# Fitting a nanobody to a Stenotrophomonas response regulator

This site mixes charged, polar and hydrophobic side chains across helices and loops. A binder must cover the greasy parts while offering partners to the polar groups it shields from water. The target is a two-component system response regulator from Stenotrophomonas, and the binder is a nanobody. All structures and binding outcomes here are computer predictions, not measurements.

Target sequence: MSTPIRVLLVEDQEDLRELLADVIQGAGAEVRTAETANAAMALLREGYRCDVLFSDIHMPGTLSGADLASYVQRTLPEATVILASGHPRFQLAPLPAGTLFLQKPFRLNQFMELIQPRA

Starting nanobody: QVQLQESGGGLVQAGGSLRLSCAASGYGFSTYGMGWYRQAPGKEREFVAAIYIGGSTNYADSVKGRFTISRDNAKNTVYLQMNSLKPEDTAVYYCAATRVFGPEGEYWGQGTQVTVSS

Computed backbone of the complex, before any changes:
């Protein structure tokens, strides 16, 4: 199959969001970005489908990345869900089951290893 | 759907405290992420604080350490405790709600005025 994977990238910091989007596209994947979980939720409700969700946990807005992850896991059960935070995992409330966690700051190869499908 | 009503605003001296309340009517209060925004004259509405469905919280940098958001699901109410108030906190404060599952949309209150004098 030659269809590129589709990544929904949710990050409120513009510089990091643009950097990660460029890295994803450079690896041959499609990327759609959102600045908040609320905006990402709107895209999903309008019909956007992703193979990978990558989201910060805490961003401005009334929804967290964990709320978004729960929605994606119910509605897109084959999608890989990755949540990121500047806090270590033990300082966070329990994450939705089956989510992957990436502590900030992270190396780009850690990021790409999580979003790339295995051959 | 949910309807939101803020209360508790008023005039307070710098360094003082206020507690805002947001009463929600309708079904399913516990299924909403709740938050507070504010808008000062001539500025865009800005995020202040959120309390998510699971109870975790998030704050704008400008209010961290001074403001605390909480919710009481039995009373269908969200609170914003505002301590160490500054003149730059002067704004209309709005309560907002969004749910993950169910009907789409954000719900907003009509706002409550907070004025902090020096």
């Amino acid at each position: 199959m030659s269809t590129p994977i589709r990544v929904l990238l949710v990050e409120d910091q513009e510089d990091l969001r643009e950097l990660l989007a460029d890295v994803i596209q450079g690896a041959g994947a499609e990327v759609r970005t959102a600045e908040t979980a609320n905006a990402a939720m709107a895209l999903l409700r309008e019909g956007y489908r992703c193979d990978v969700l990558f989201s910060d946990i805490h961003m401005p807005g009334t929804l967290s990345g964990a709320d978004l992850a729960s929605y994606v896991q119910r509605t897109l059960p084959e999608a890989t869900v990755i949540l990121a935070s500047g806090h270590p995992r033990f300082q966070l409330a329990p994450l939705p089951a089956g989510t992957l966690f990436l502590q900030k700051p992270f190396r780009l190869n850690q990021f790409m290893e999580l979003i790339q499908p295995r051959a | 759907q949910v309807q939101l009503q803020e209360s508790g605003g008023g005039l307070v001296q710098a360094g003082g405290s206020l507690r805002l309340s947001c009463a929600a009517s309708g079904y399913g209060f516990s299924t909403y992420g709740m938050g507070w925004y504010r808008q000062a004259p001539g500025k865009e509405r800005e995020f202040v604080a959120a309390i998510y469905i699971g109870g975790s919280t998030n704050y704008a940098d400008s209010v961290k350490g001074r403001f605390t958001i909480s919710r009481d699901n039995a009373k269908n109410t969200v609170y914003l405790q505002m301590n160490s108030l500054k003149p730059e906190d002067t704004a209309v404060y709005y309560c907002a709600a969004t749910r993950v599952f169910g009907p789409e949309g954000e719900y907003w209150g009509q706002g409550t005025q907070v004025t902090v004098s020096s």

Numbering is sequential along each chain, with no antibody scheme. Initially, the nanobody's CDR2 and framework Phe47 meet the target's His58–Ser64 loop, while CDR3 reaches the helices bearing Arg45 and Tyr71. Every mutation is in the binder, and each variant is compared with the parent, the best design so far.

## Variant 1

Problem: How does A96L+V100W+F101M alter predicted recognition of the target?

Solution: Recognition worsens sharply, and no reliable pose emerges. In the parent's CDR3, Val100 rests against target Asp67 and Tyr71, Phe101 against Tyr71 and Arg74, and Ala96 grazes Thr62. Added bulk or the lost phenyl ring could each spoil that fit.

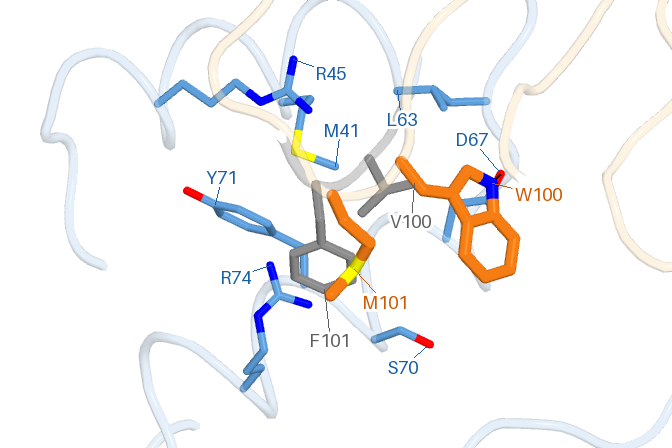
V100W and F101M near target Asp67, Tyr71 and Arg74, with old side chains gray, new ones orange and target residues blue. The close-ups each come from a single predicted structure, whose polar contacts are dashed; the description keeps to bonds found in a majority of the models.

## Variant 2

Problem: Characterise the predicted effect of T57L+V100E on binding.

Solution: Strongly unfavourable, with no dependable pose. CDR2's Thr57 only brushes target His58. Val100 is the likelier culprit, since glutamate would put a negative charge beside target Asp67.

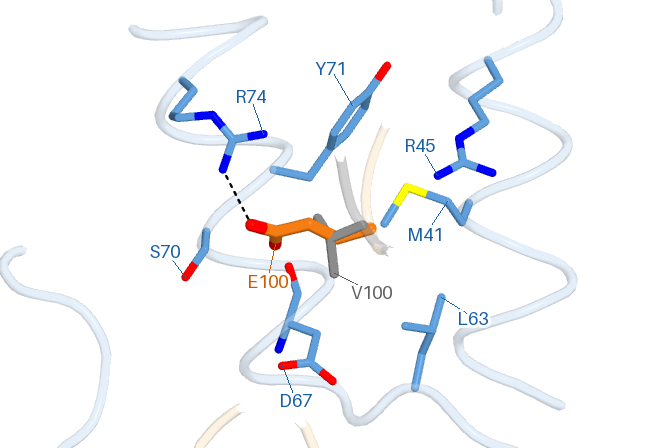
V100E near target Arg45, Asp67 and Tyr71.

## Variant 3

Problem: Does G33T+I53V+A96G favour or disfavour predicted binding?

Solution: It disfavours it heavily, leaving the pose uncertain. Gly33 in CDR1 and Ala96 skim target Thr62, and Ile53 in CDR2 skims Asp67. Such light contacts do not explain the loss.

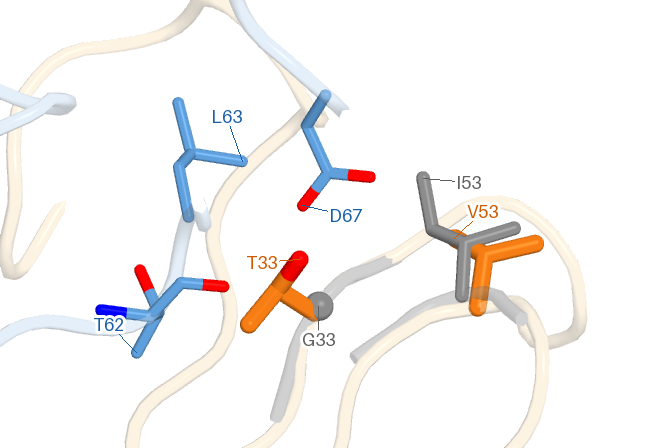
I53V and G33T overlaid on the parent's pose, near target Thr62, Leu63 and Asp67.

## Variant 4

Problem: Predict the direction in which G33R+R99F shifts affinity.

Solution: Downward; affinity likely drops steeply, and docking becomes unreliable. Arg99 hydrogen-bonds to target Arg45 through its backbone, which phenylalanine could also do. A long arginine replacing Gly33 may crowd target Thr62.

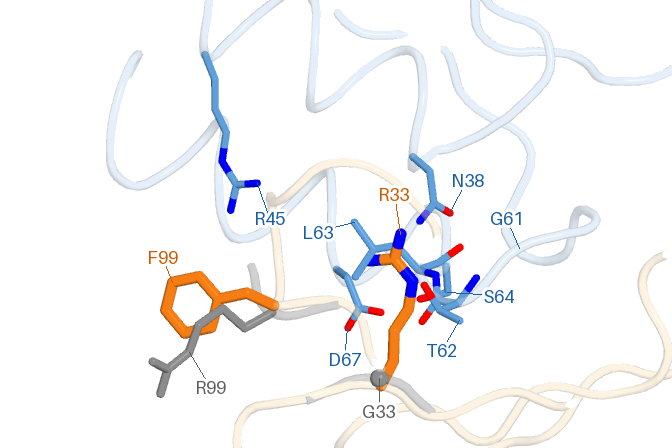
R99F and G33R overlaid on the parent's pose, near target Arg45, Thr62 and Asp67.

## Variant 5

Problem: Would G33Y+F101Q hurt the binder's modelled grip?

Solution: Yes, it would weaken it greatly, leaving no trustworthy pose. Tyrosine may be too large beside target Thr62, and polar glutamine lacks the flat face that Phe101 presents to target Tyr71 and Arg74.

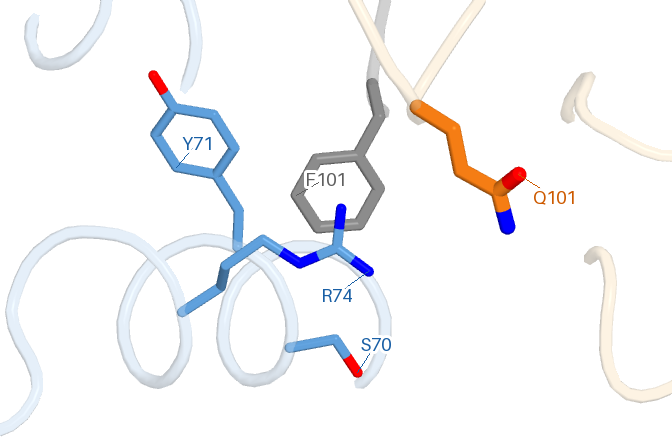
F101Q overlaid on the parent's pose, near target Ser70, Tyr71 and Arg74.

## Variant 6

Problem: Does Y52G+V100I make the binder bind better in the model?

Solution: No, predicted binding is much worse. Tyr52 covers target His58, Thr62, Leu63 and Ser64 and hydrogen-bonds to the Met59 backbone, whereas glycine merely grazes Asp67. Ile100 keeps the backbone bond to target Arg45 and the Asp67 contact but trades Tyr71 for Leu63. Losing the ring probably costs most.

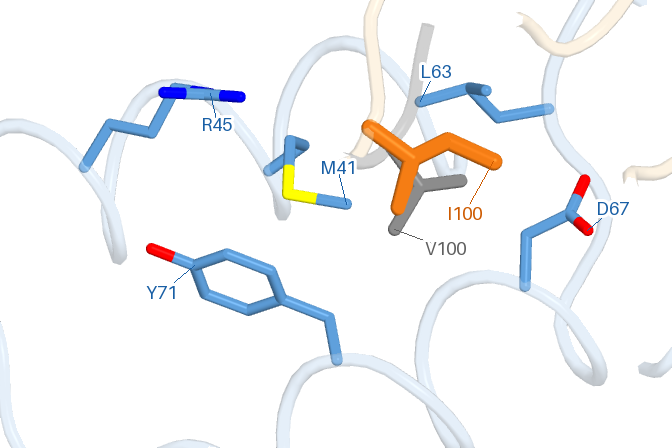
V100I near target Arg45, Leu63, Asp67 and Tyr71.

## Variant 7

Problem: How does T31N+G54L alter predicted recognition?

Solution: It is essentially unchanged, so the parent stays. Neither position, in CDR1 and CDR2 respectively, holds a lasting target contact before or after. Elsewhere, Thr98 replaces Glu106 as the hydrogen-bond partner of target Asn38, and Phe101 reaches Ser70, with no evident net benefit.

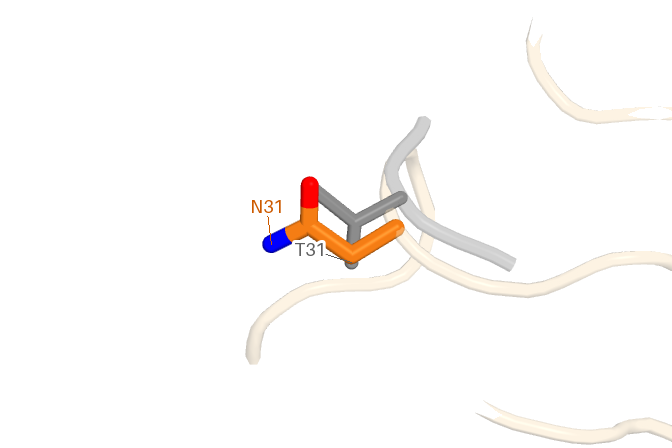
T31N, with no target residue close enough to draw.

## Variant 8

Problem: Characterise the predicted effect of G35L+T98I on binding.

Solution: Very unfavourable, and the complex cannot be placed reliably. Isoleucine removes the hydroxyl with which CDR3's Thr98 hydrogen-bonds to target Thr62. CDR1's Gly35 lies just against that same residue, where leucine may not fit.

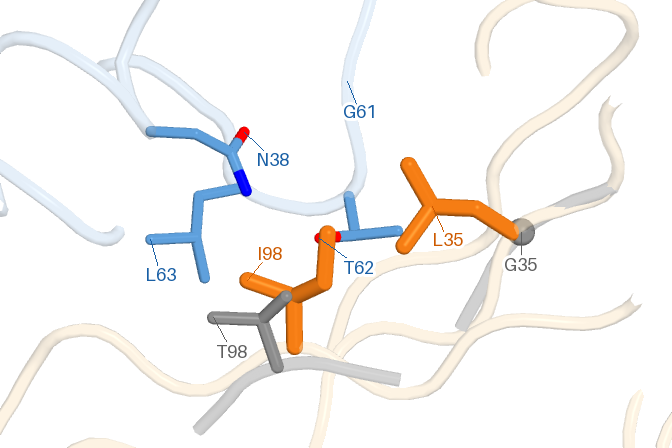
T98I and G35L overlaid on the parent's pose, near target Asn38, Thr62 and Leu63.

## Variant 9

Problem: Does I53R+F101Q favour or disfavour predicted binding?

Solution: It strongly disfavours it. Gln101 only brushes target Arg45 and Arg74, giving up Phe101's contact with Tyr71, and Arg99 loses its backbone bond to Arg45. Arg53 finds no steady partner, although target Asp67 lay near Ile53. The missing ring plausibly loosens CDR3.

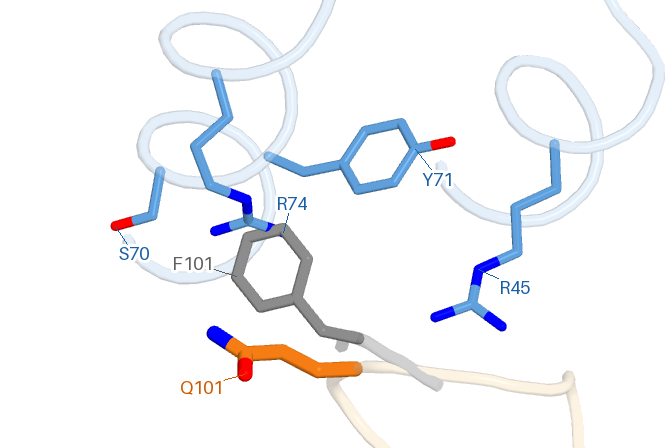
F101Q near target Arg45, Tyr71 and Arg74.

## Variant 10

Problem: Predict the direction in which G33A+F101L shifts affinity.

Solution: Downward; affinity likely falls a long way, with no settled pose. Leucine is hydrophobic but may not match Phe101's flat fit against target Tyr71 and Arg74. The methyl added near target Thr62 could also contribute.

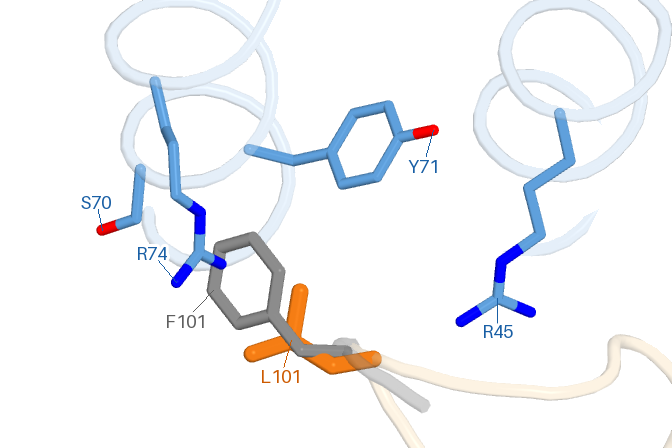
F101L near target Ser70, Tyr71 and Arg74.

## Variant 11

Problem: Would G33N+I53K hurt the binder's modelled grip?

Solution: No, it would improve it, and this variant becomes the parent. Where Gly33 hardly met the target, Asn33 hydrogen-bonds to the Thr62 backbone and to Asp67. Lys53, like isoleucine, only grazes Asp67, though with a complementary charge. Binder Tyr37 and Thr98 also settle against Thr62, and Tyr52 bonds to the Gly61 backbone.

Asparagine's compact amide may satisfy polar groups that the earlier replacements could not, but its share of the gain is not isolated.

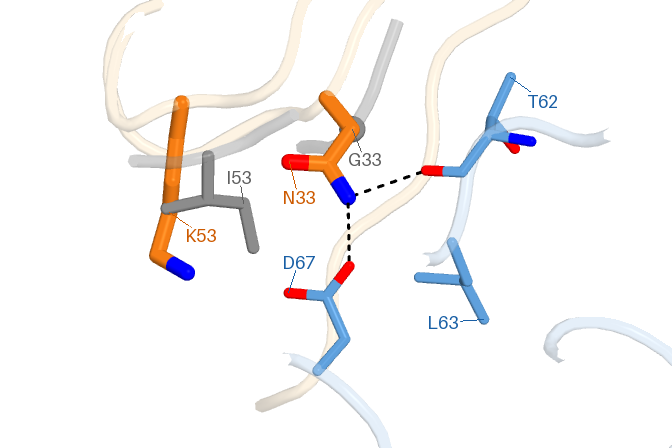
G33N and I53K near target Thr62, Leu63 and Asp67.

## Variant 12

Problem: Does A50P+A96N+R99S make the binder bind better in the model?

Solution: No, predicted binding is far worse and the pose doubtful. Both alanines lightly touch target Thr62, while Arg99 bonds to Arg45 through its backbone. Proline may distort the strand entering CDR2, and asparagine may crowd position 96.

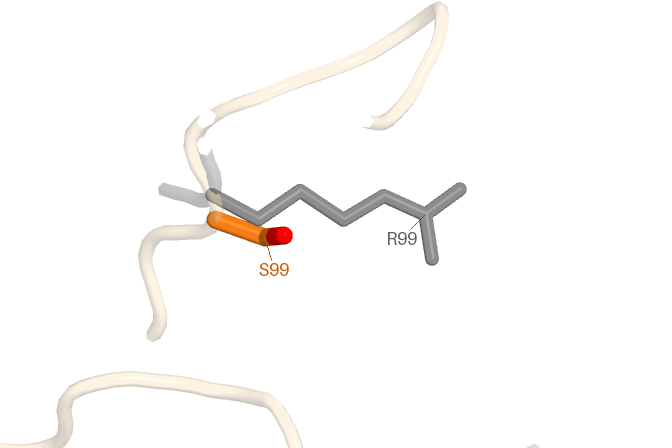
R99S, with no target residue near enough to show.

## Variant 13

Problem: How does Y52F+T57I+R99H alter predicted recognition?

Solution: It stays about the same, and the parent is retained. Phe52 still covers target Thr62, Leu63 and Ser64 but loses His58 and the bond to Gly61, while Ile57 loses threonine's faint His58 contact. His99 only skims target Arg45, whose backbone partner becomes binder Gly102. Tyr52's hydroxyl and Arg99's side chain both appear dispensable.

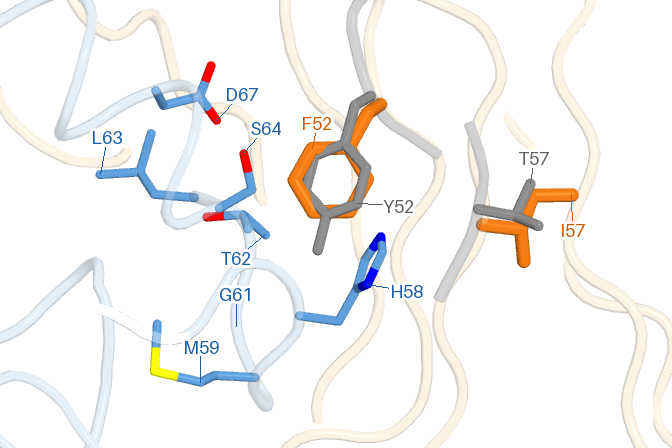
Y52F and T57I near target His58, Thr62, Leu63 and Ser64.

## Variant 14

Problem: Characterise the predicted effect of G54D+T98R on binding.

Solution: Favourable: binding improves, and both mutations are carried forward. Asp54 reaches target Ala93, where glycine had no steady contact. Arg98 keeps threonine's contacts with target Thr62 and Leu63, despite bringing like charge near Arg45. Binder Ser56 gains a hydrogen bond to target His58 and Glu106 leans on Thr62, while Arg99 loses its backbone bond. The added contacts may outweigh the repulsion.

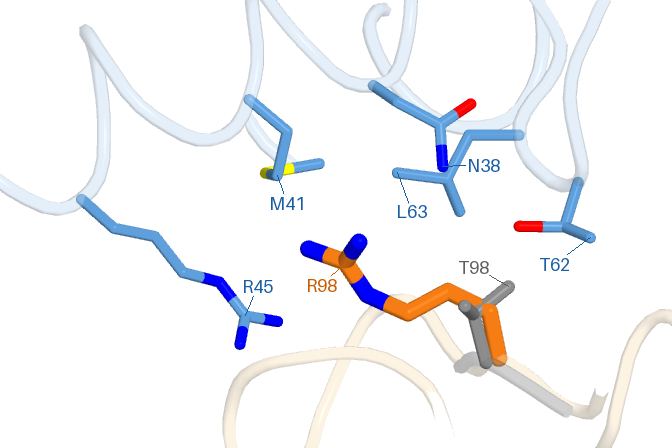
T98R near target Arg45, Thr62 and Leu63.

## Variant 15

Problem: Does Y52F+T57N+E106D favour or disfavour predicted binding?

Solution: It favours it, and this variant takes over as parent. Phe52 keeps the ring's contacts with target His58, Thr62, Leu63 and Ser64, without the Gly61 bond. Asn57 brushes His58 as threonine did. In CDR3, the shorter Asp106 retains its contact and hydrogen bond with Thr62 but releases Asn38. With bonds lost and none added, the contacts leave the gain unexplained.

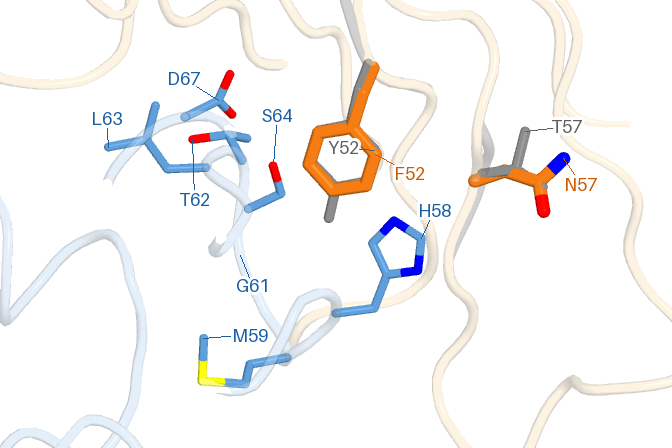
Y52F and T57N near target His58, Gly61, Thr62 and Ser64.

## Variant 16

Problem: Predict the direction in which G35K+A96V+F101W shifts affinity.

Solution: Downward; affinity likely plunges, and no credible pose remains. All three enlarge a side chain: Gly35 and Ala96 beside target Thr62, and Phe101 against Tyr71 and Arg74. Crowding is plausible, and retaining an aromatic ring does not rescue this combination.

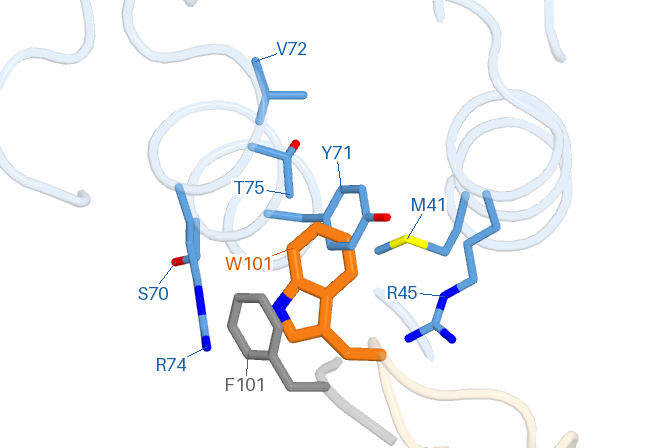
F101W overlaid on the parent's pose, near target Ser70, Tyr71 and Arg74.

## Variant 17

Problem: Would G35N+F52D hurt the binder's modelled grip?

Solution: Yes, severely, and the pose is left unresolved. Aspartate substitutes a small charged group for the ring covering the target's His58–Ser64 loop, and would be costly to bury. Asn35 may also crowd target Thr62.

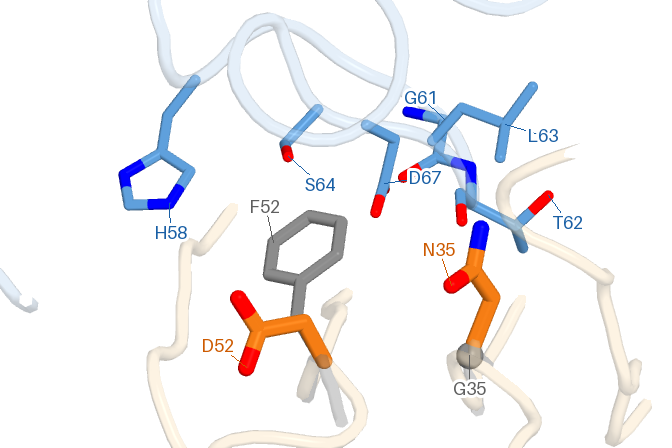
F52D and G35N overlaid on the parent's pose, near target His58, Thr62 and Leu63.

## Variant 18

Problem: Does D54V+E104V+D106A make the binder bind better in the model?

Solution: No, predicted binding is far poorer, without a reliable pose. Three carboxylates go: Glu104 forms a salt bridge with target Arg45, Asp106 hydrogen-bonds to Thr62, and Asp54 by now only grazes Ala93. The two CDR3 acids probably matter most, perhaps also by offsetting binder Arg98's charge.

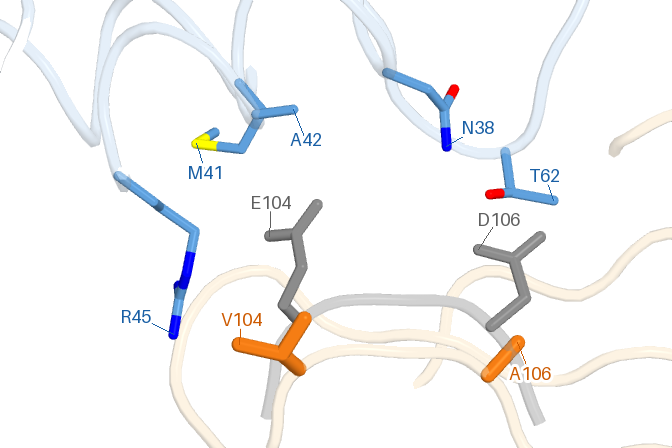
E104V and D106A near target Asn38, Arg45 and Thr62.

## Variant 19

Problem: How does N33G+F52M+D54G alter predicted recognition?

Solution: It worsens greatly, with no convincing pose. Gly33 cannot make asparagine's side-chain bonds to target Thr62 and Asp67, and flexible methionine replaces the ring over the loop. Since the starting design docks with glycine at both 33 and 54, suspicion falls on Met52, though it is not tested alone.

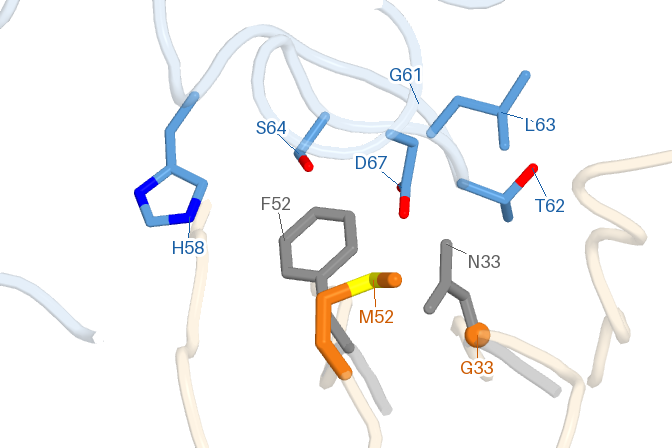
F52M and N33G near target His58, Thr62, Leu63 and Asp67.

## What this target wants

The best design is variant 15, carrying G33N+Y52F+I53K+G54D+T57N+T98R+E106D. Its predicted binding is far better than the start's, and its interface is modelled with confidence.

Final nanobody: QVQLQESGGGLVQAGGSLRLSCAASGYGFSTYNMGWYRQAPGKEREFVAAIFKDGSNNYADSVKGRFTISRDNAKNTVYLQMNSLKPEDTAVYYCAARRVFGPEGDYWGQGTQVTVSS

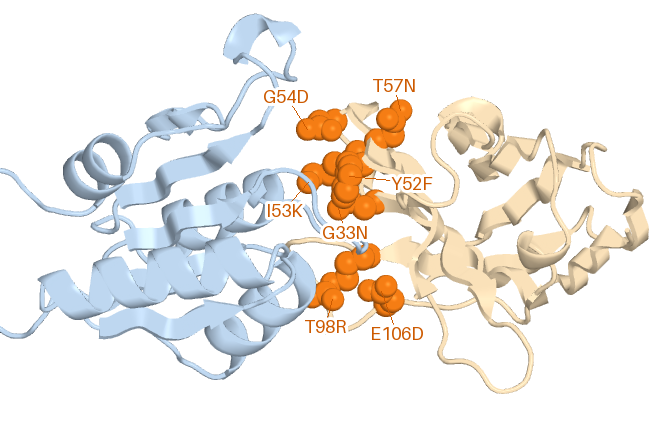
The final complex, with the target pale blue, the binder pale orange and side chains that differ from the start as orange spheres.

The predictions favour enclosing the target's loop around Thr62. That calls for an aromatic ring at binder position 52, framework Tyr37 and Phe47 against the loop, and Arg98 along Thr62 and Leu63. Compact polar side chains supply the hydrogen bonds: Asn33 to Thr62 and Asp67, Ser56 to His58, binder Asn58 to the Met59 backbone, and Asp106 to Thr62.

On the helices, they favour binder Val100 and Phe101 against target Tyr71, with complementary charges nearby. In the final model, Lys53 forms a salt bridge with target Asp67 and Glu104 with Arg45, which also bonds to the backbone of binder Val100 and Gly102.

The predictions disfavour removing the ring at binder position 52, replacing Val100 or Phe101, changing the small Gly35 or Ala96, and stripping CDR3's acids. Because every variant combines mutations, these preferences are inferences from recurring patterns and contacts.